The starting design was a 121-residue nanobody set against a CHC2-type zinc finger domain-containing protein from Gammaproteobacteria. Every structure and outcome described here was computed, and none was measured in an experiment.

Target sequence: MSERIPQDFIDDLIERADIGEVIGRRVEIKKAGKEFKACCPFHNEKTPSFTVSPEKGFYHCFGCGAHGTALGFLMDYERLTFVEAIEEVAKMLGVKYLREKKI

Starting nanobody: QVQLQESGGGLVQPGGSLRLSCAASGRTDSYYSMSWFRQAPGKEREFVAVAMWGFGETFYADSVQGRFTVSRDDAKNTVYLQMNSLKPEDTAVYYCAISNVIRSGRKYDYWGQGTQVTVSA

A model of the two together, with the target as the first chain:
């Protein structure tokens, strides 16, 4: 029997994920008030234009327009599929829901 | 399916203004973005601005900050790009694109056909 990832599980992961932690494990980010800044990992630049907002739950880059949630970041940065990105965030939060539903 | 329709392009003098529209049909997700890109002849497509539904945020490229403004009409599922103080270097085909911010990352699922903006004396 095939299972799908429930939307409420996805919404819960996004709400609970600390995007600063997710990105910070992979990119050297520097705290700037309530946000973090870095040179963008998705295009070549010398001036930091990559911003992470843990409070709002997204990142964005003023230089190339890259933006997204922690899930989107993992998909782009680590070239994960959507399911793989879900599993990574679930692992960081200690949640096993997806594994038990997967066939 | 999502269909994107751009409009509002045209010919304008330096210092003038135009307002572009990008209407999306069939899009109902809470977490999508509508972005504007532009491409001048012989150049790479470049980011201009983005409006993020669900987060209520907009962002601009440095080259247009303070001159261009993005606005939204949630009832019509439409994003506008108000372009003020236009310069010859703003001449390009302007494209809108849509992404599911949660599921697609930086991948743009659908692109419009583009609308020509020409700024000349």
């Amino acid at each position: 029997m095939s299972e799908r990832i429930p939307q409420d599980f996805i919404d819960d992961l996004i709400e609970r994920a600390d995007i600063g932690e997710v990105i910070g494990r992979r990119v050297e980010i520097k705290k700037a008030g309530k946000e973090f800044k870095a040179c963008c990992p998705f295009h070549n630049e010398k001036t930091p234009s990559f911003t992470v907002s843990p409070e709002k739950g997204f990142y964005h880059c003023f230089g190339c327009g890259a933006h997204g949630t922690a899930l989107g970041f993992l998909m782009d940065y680590e070239r994960l599929t959507f399911v793989e990105a879900i599993e990574e965030v679930a692992k960081m939060l200690g949640v096993k829901y997806l594994r038990e539903k997967k066939i | 399916q999502v269909q994107l329709q751009e409009s509002g392009g045209g010919l304008v003098q330096p210092g003038g203004s135009l307002r572009l529209s990008c209407a999306a049909s069939g899009r109902t997700d809470s977490y999508y973005s509508m972005s504007w890109f532009r491409q001048a002849p012989g150049k790479e497509r470049e980011f201009v601005a983005v409006a993020m539904w669900g987060f209520g945020e907009t962002f601009y490229a440095d080259s247009v900050q303070g001159r261009f403004t993005v606005s939204r009409d949630d009832a019509k599922n439409t994003v506008y790009l108000q372009m003020n103080s236009l310069k010859p270097e703003d001449t390009a085909v302007y494209y809108c694109a849509i992404s599911n911010v949660i599921r697609s990352g930086r991948k743009y699922d659908y692109w419009g056909q583009g609308t020509q903006v020409t700024v000349s004396a």

Residues are numbered sequentially along each chain, not by an antibody scheme. The binder's S33, in CDR1, hydrogen-bonded to target H67, which also touched V50 and M52 of CDR2. Binder residues M52, F55, E57 and F59 gathered around target F58, and E57 formed a salt bridge with target K56. From CDR3, I102 and R103 reached a helical patch containing target I14 and F82, while R106 lay against target F42, A66 and D76. This design served as the first baseline.

The first mutant changed V to T at position 101 and I to L at position 102, both in CDR3, and ranked about the same. T101 made backbone hydrogen bonds with target T69, which valine had only grazed. L102 traded target F82 for I10 and bonded to the backbone of target G72, while binder R106 lost its hydrogen bond to target D76. Gains and losses may have cancelled, and neither edit was kept.

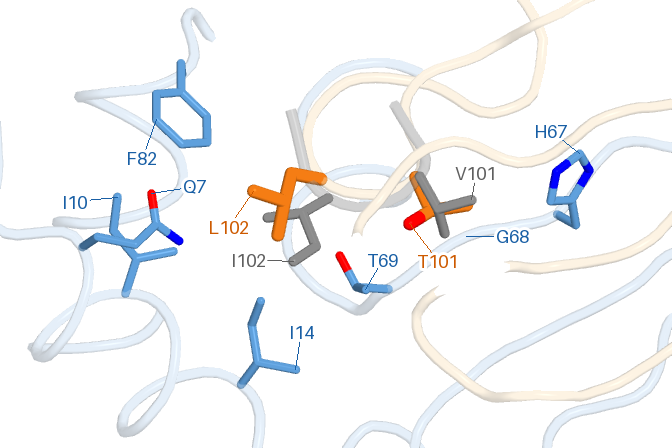
The edits at positions 101 and 102 near target I10, I14 and T69, with old side chains gray, new ones orange and target residues blue. In every panel, a dashed line is a polar contact in that particular model; the text goes by what most predictions agree on, which may be fewer bonds.

Changing G to L at position 105, in CDR3, decreased predicted affinity. The glycine had skimmed target H67 and D76, whereas leucine found no stable partner. The loop may have needed glycine's small size or backbone freedom, and G105 stayed.

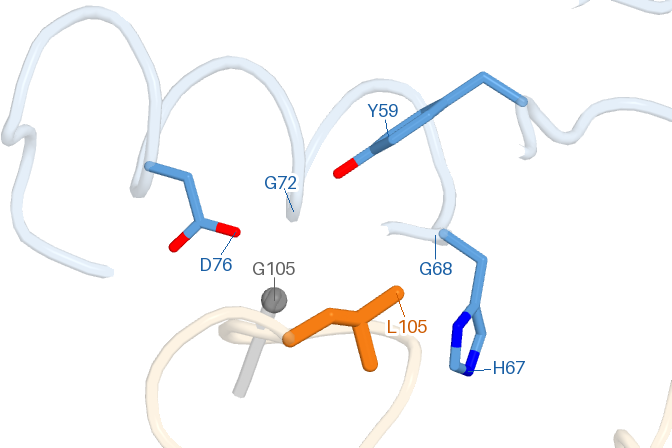
G to L at position 105, with target H67 and D76.

With I to V at position 102, the ranking hardly moved. Valine, a carbon shorter, held target I14 but no longer reached F82, suggesting that this particular contact was dispensable. The baseline kept isoleucine.

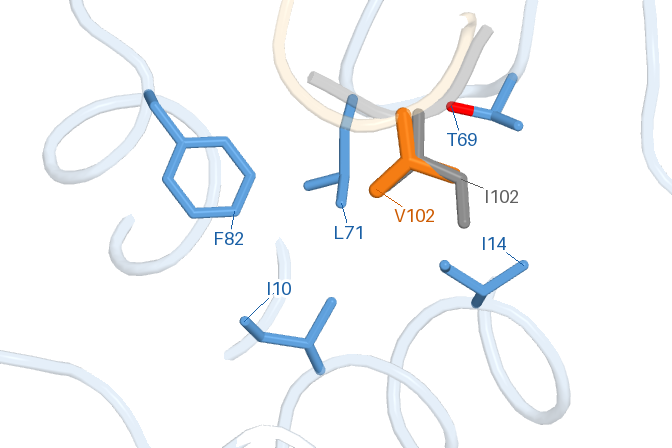
I to V at position 102, with target I14 and F82.

The next mutant combined S to P at position 35 in CDR1, F to G at position 55 and R to S at position 106. It ranked lower and was dropped. P35 settled against target H67, but G55 gave up the ring that had covered target F58 and T69. S106 hydrogen-bonded to target D76 while leaving F42 and A66. Lost packing was a plausible cause, though no single edit could be blamed.

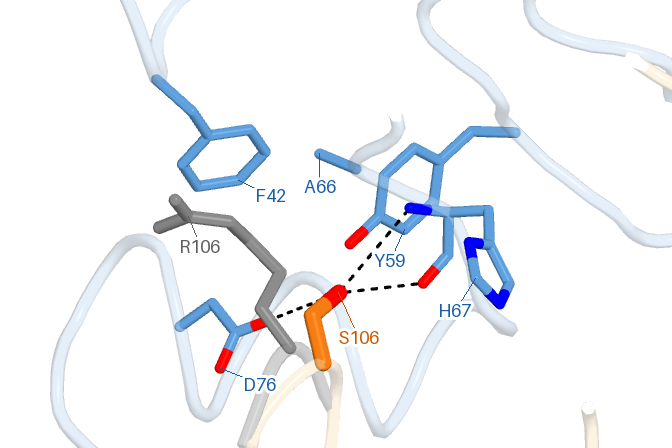
R to S at position 106, with target F42, A66 and D76.

An edit of S to Y at position 33 decreased predicted affinity sharply. Serine's small hydroxyl-bearing side chain had bonded to target H67, and with tyrosine the binder could not be placed reliably at all. A large ring probably did not fit there, and serine was retained.

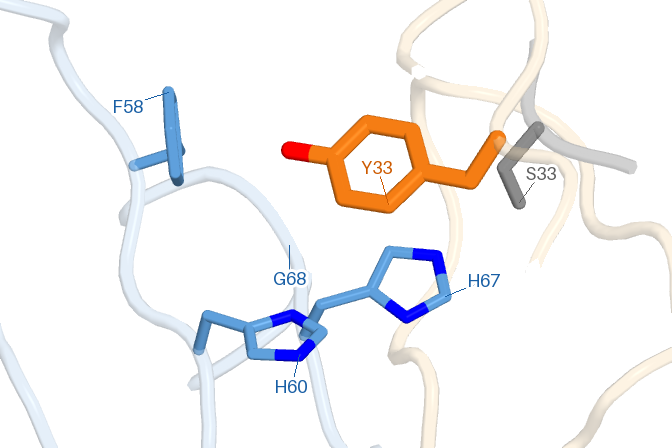
S to Y at position 33, with target F58, H60 and H67.

Y to W at position 31, V to T at position 50 and R to I at position 106 came together, and the mutant ranked higher. In CDR1, where tyrosine had made no lasting contact, W31 hydrogen-bonded to target D11 and rested on I14. Tryptophan offers both an NH donor and a broad nonpolar face, which suits an acid beside a hydrophobic residue. T50 still touched target H67, and I106 preserved the packing on target F42, A66 and D76 without the backbone hydrogen bond. Binder V101 also gained a bond to target T69. W31 looked like a contributor but was not tested alone, and all three edits entered the baseline.

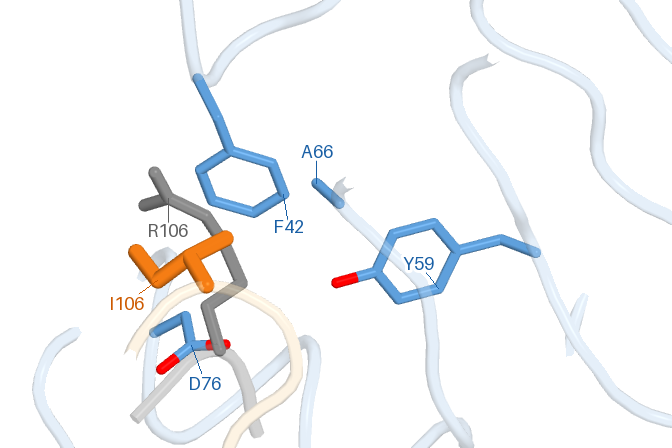
R to I at position 106, with target F42, A66 and D76.

On that baseline, V to I at position 101 increased predicted affinity. Valine had engaged target T69 through backbone hydrogen bonding. Isoleucine retained some of this and also nestled against target G68 and T69, so its extra carbon probably filled space along that stretch. The edit was carried forward.

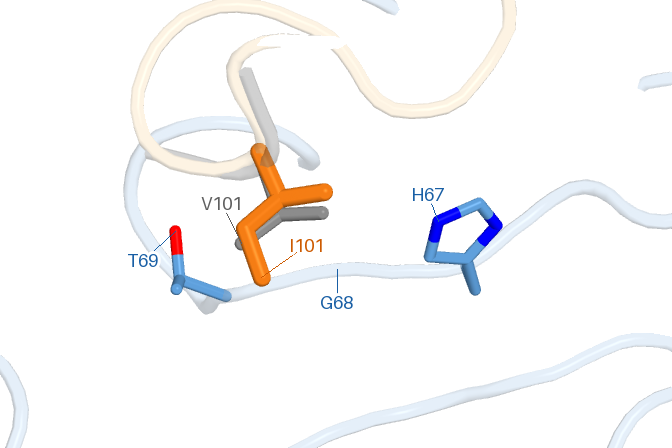
V to I at position 101, with target G68 and T69.

A mutant with F to L at position 55, F to H at position 59 and S to Q at position 104 ranked far lower. L55 held target F58 but let go of G57 and T69. H59 touched target F58 and H60, where phenylalanine had spanned H60, G65 and H67. In CDR3, Q104 lost serine's hydrogen bond to target D76, and elsewhere binder T50 came away from target H67. Any of these losses could have mattered, and the edits were discarded.

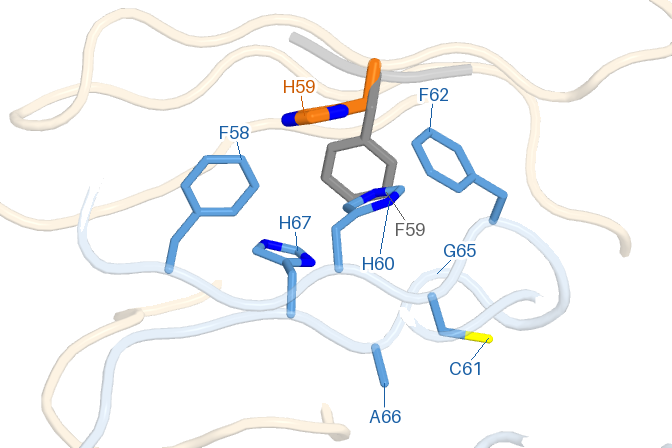
F to H at position 59, with target F58, H60 and H67.

Predicted affinity increased with T to I at position 28 in CDR1 and G to R at position 54 in CDR2. Position 28 had no stable target contact in either form. R54, however, formed a salt bridge with target D11, which glycine had not engaged. The long, positive side chain was the likelier source of the gain, although the edits were not separated. Both joined the baseline.

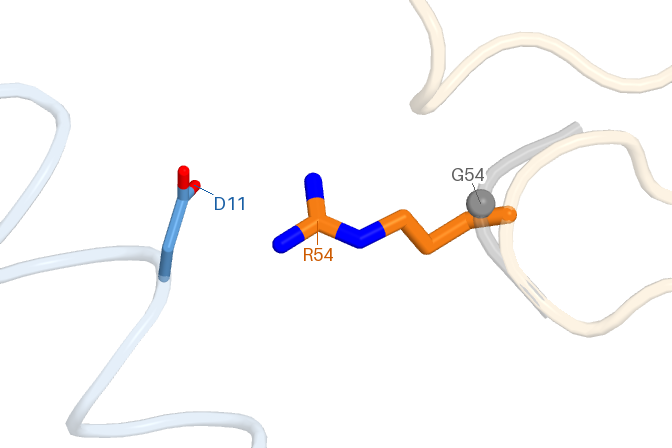
G to R at position 54, with target D11.

Next came T to S at position 50, R to N at position 54 and R to P at position 103, and the ranking fell steeply. S50 only brushed target H67, neutral N54 lost the salt bridge to target D11, and P103 left target M75 and F82. Binder W31 also lost its hold on D11. Proline may have reshaped CDR3, but the losses involved all three loops. The baseline stood.

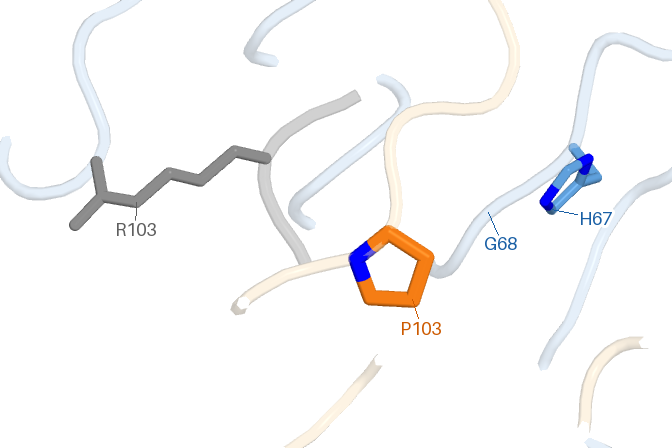
R to P at position 103 near target H67 and G68, with the old binder laid onto the new pose.

Pairing M to H at position 52 with R to F at position 103 decreased predicted affinity. H52 kept target H67 but lost F58, while F103 touched target M75 and F82 as arginine had. Binder I102 also shifted from target I14 to I10. Flexible methionine may have bridged the two target rings better than histidine could. Neither edit was adopted.

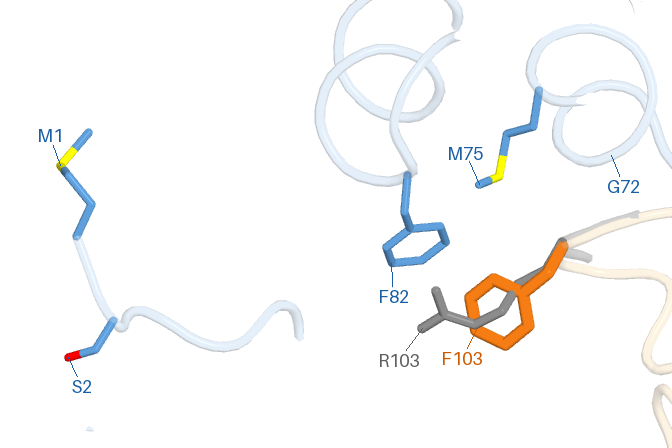
R to F at position 103, with target M75 and F82.

The mutant carrying E to K at position 57, I to V at position 101 and I to F at position 102 ranked far lower and was set aside. K57 replaced the salt bridge to target K56 with a like charge. V101 undid an earlier gain, losing packing on target T69, and F102 exchanged target F82 for I10. The bridge from binder R54 to target D11 vanished too, so the charge reversal was only one of several plausible causes.

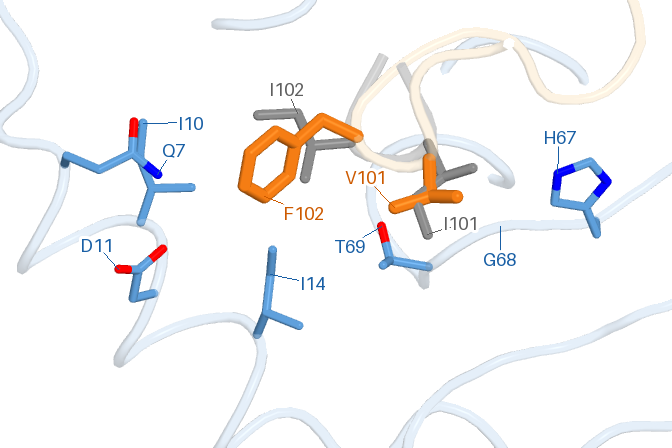
I to V at position 101 and I to F at position 102, with target I10, I14 and T69.

T to I at position 58, in CDR2, left predicted affinity essentially unchanged. Neither side chain held the target steadily, and some reshuffling of neighboring contacts had no evident net effect. Threonine remained.

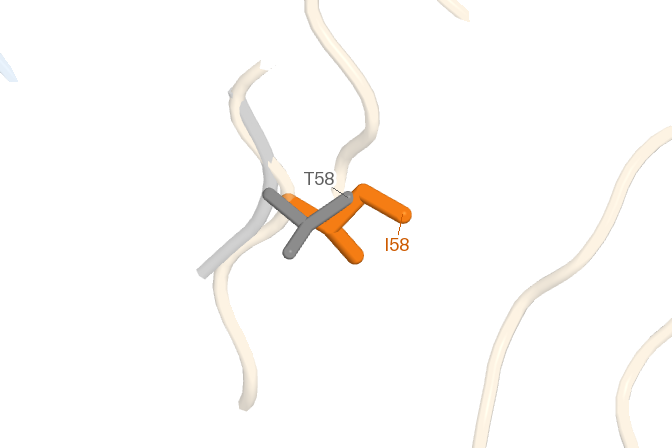
T to I at position 58, with no target residue close enough to draw.

After D to S at position 29, in CDR1, the mutant ranked about level with the baseline and was not kept. The residue lacked a stable target partner before and after, which probably explains why removing its charge mattered little.

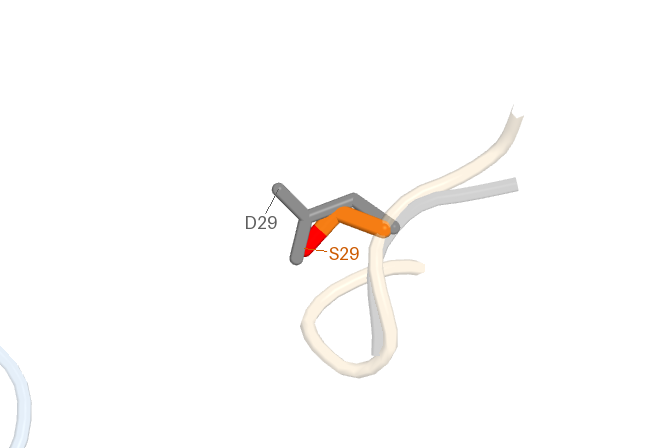
D to S at position 29, with no target residue near enough to show.

Changing S to Q at position 33 brought a large decrease in predicted affinity. Glutamine lost both the hydrogen bond and the packing with target H67, and binder F59 slipped off that histidine as well. New contacts with target H60 and F58 did not compensate. Since glutamine and tyrosine can both hydrogen-bond, size seemed to be the constraint, and S33 stayed.

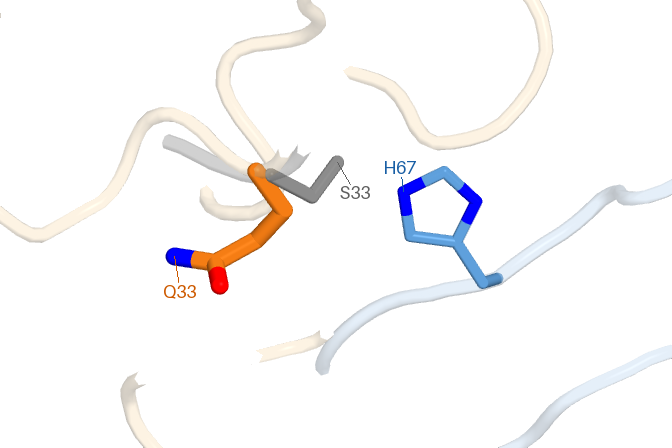
S to Q at position 33, with target H67.

R to K at position 103 made no appreciable difference to the ranking. Lysine lay against target M75 and F82 just as arginine had, suggesting that their nonpolar stems supplied the contact. Arginine was retained.

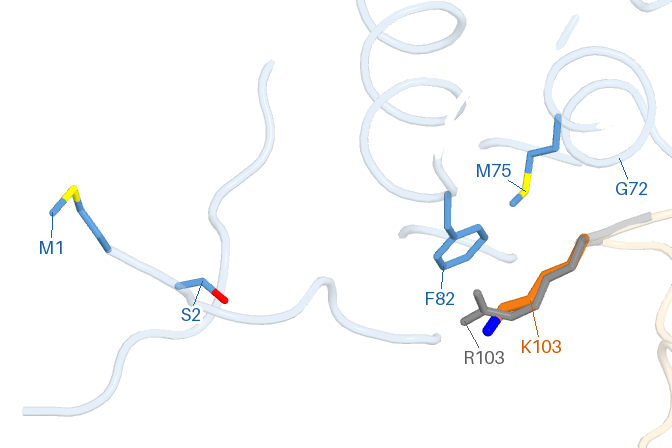
R to K at position 103, with target M75 and F82.

The best design overall carried I28, W31, T50, R54, I101 and I106. It ranked far higher than the start, and its interface was predicted with confidence.

Final nanobody: QVQLQESGGGLVQPGGSLRLSCAASGRIDSWYSMSWFRQAPGKEREFVATAMWRFGETFYADSVQGRFTVSRDDAKNTVYLQMNSLKPEDTAVYYCAISNIIRSGIKYDYWGQGTQVTVSA

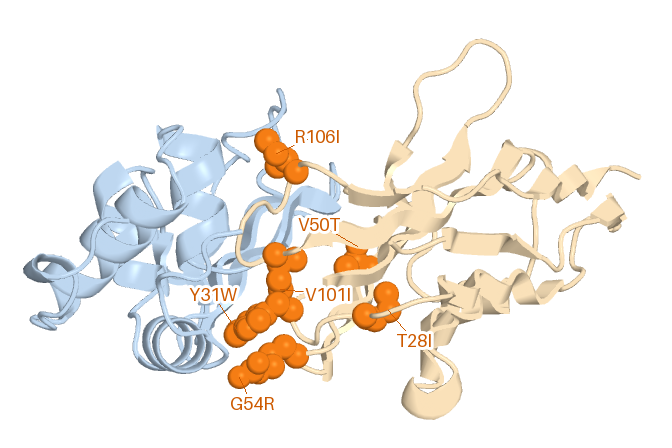
The whole final complex, with the target pale blue, the binder pale orange and side chains that differ from the start as orange spheres.

Against this target, the predictions favored a close fit around target H67, with small, polar S33, a modest side chain at binder position 50 and glycine at 105. Around target F58 and H60, they favored keeping the binder's flexible M52 and aromatic F55 and F59, with acidic E57 facing target K56. The higher-ranked designs met target D11 with a hydrogen-bonding ring at binder position 31 and a positive charge at 54. In CDR3, the preferred arrangement had isoleucine at 101 against target G68 and T69, an aliphatic residue at 102 on target I14, a long side chain at 103 across target M75 and F82, and S104 and I106 beside target D76. The predictions argued most directly against bulk at binder positions 33 and 105. Less certainly, because those edits came in groups, they disfavored replacing M52 or the CDR2 phenylalanines, reversing the charge at 57, removing it at 54, or putting proline at 103.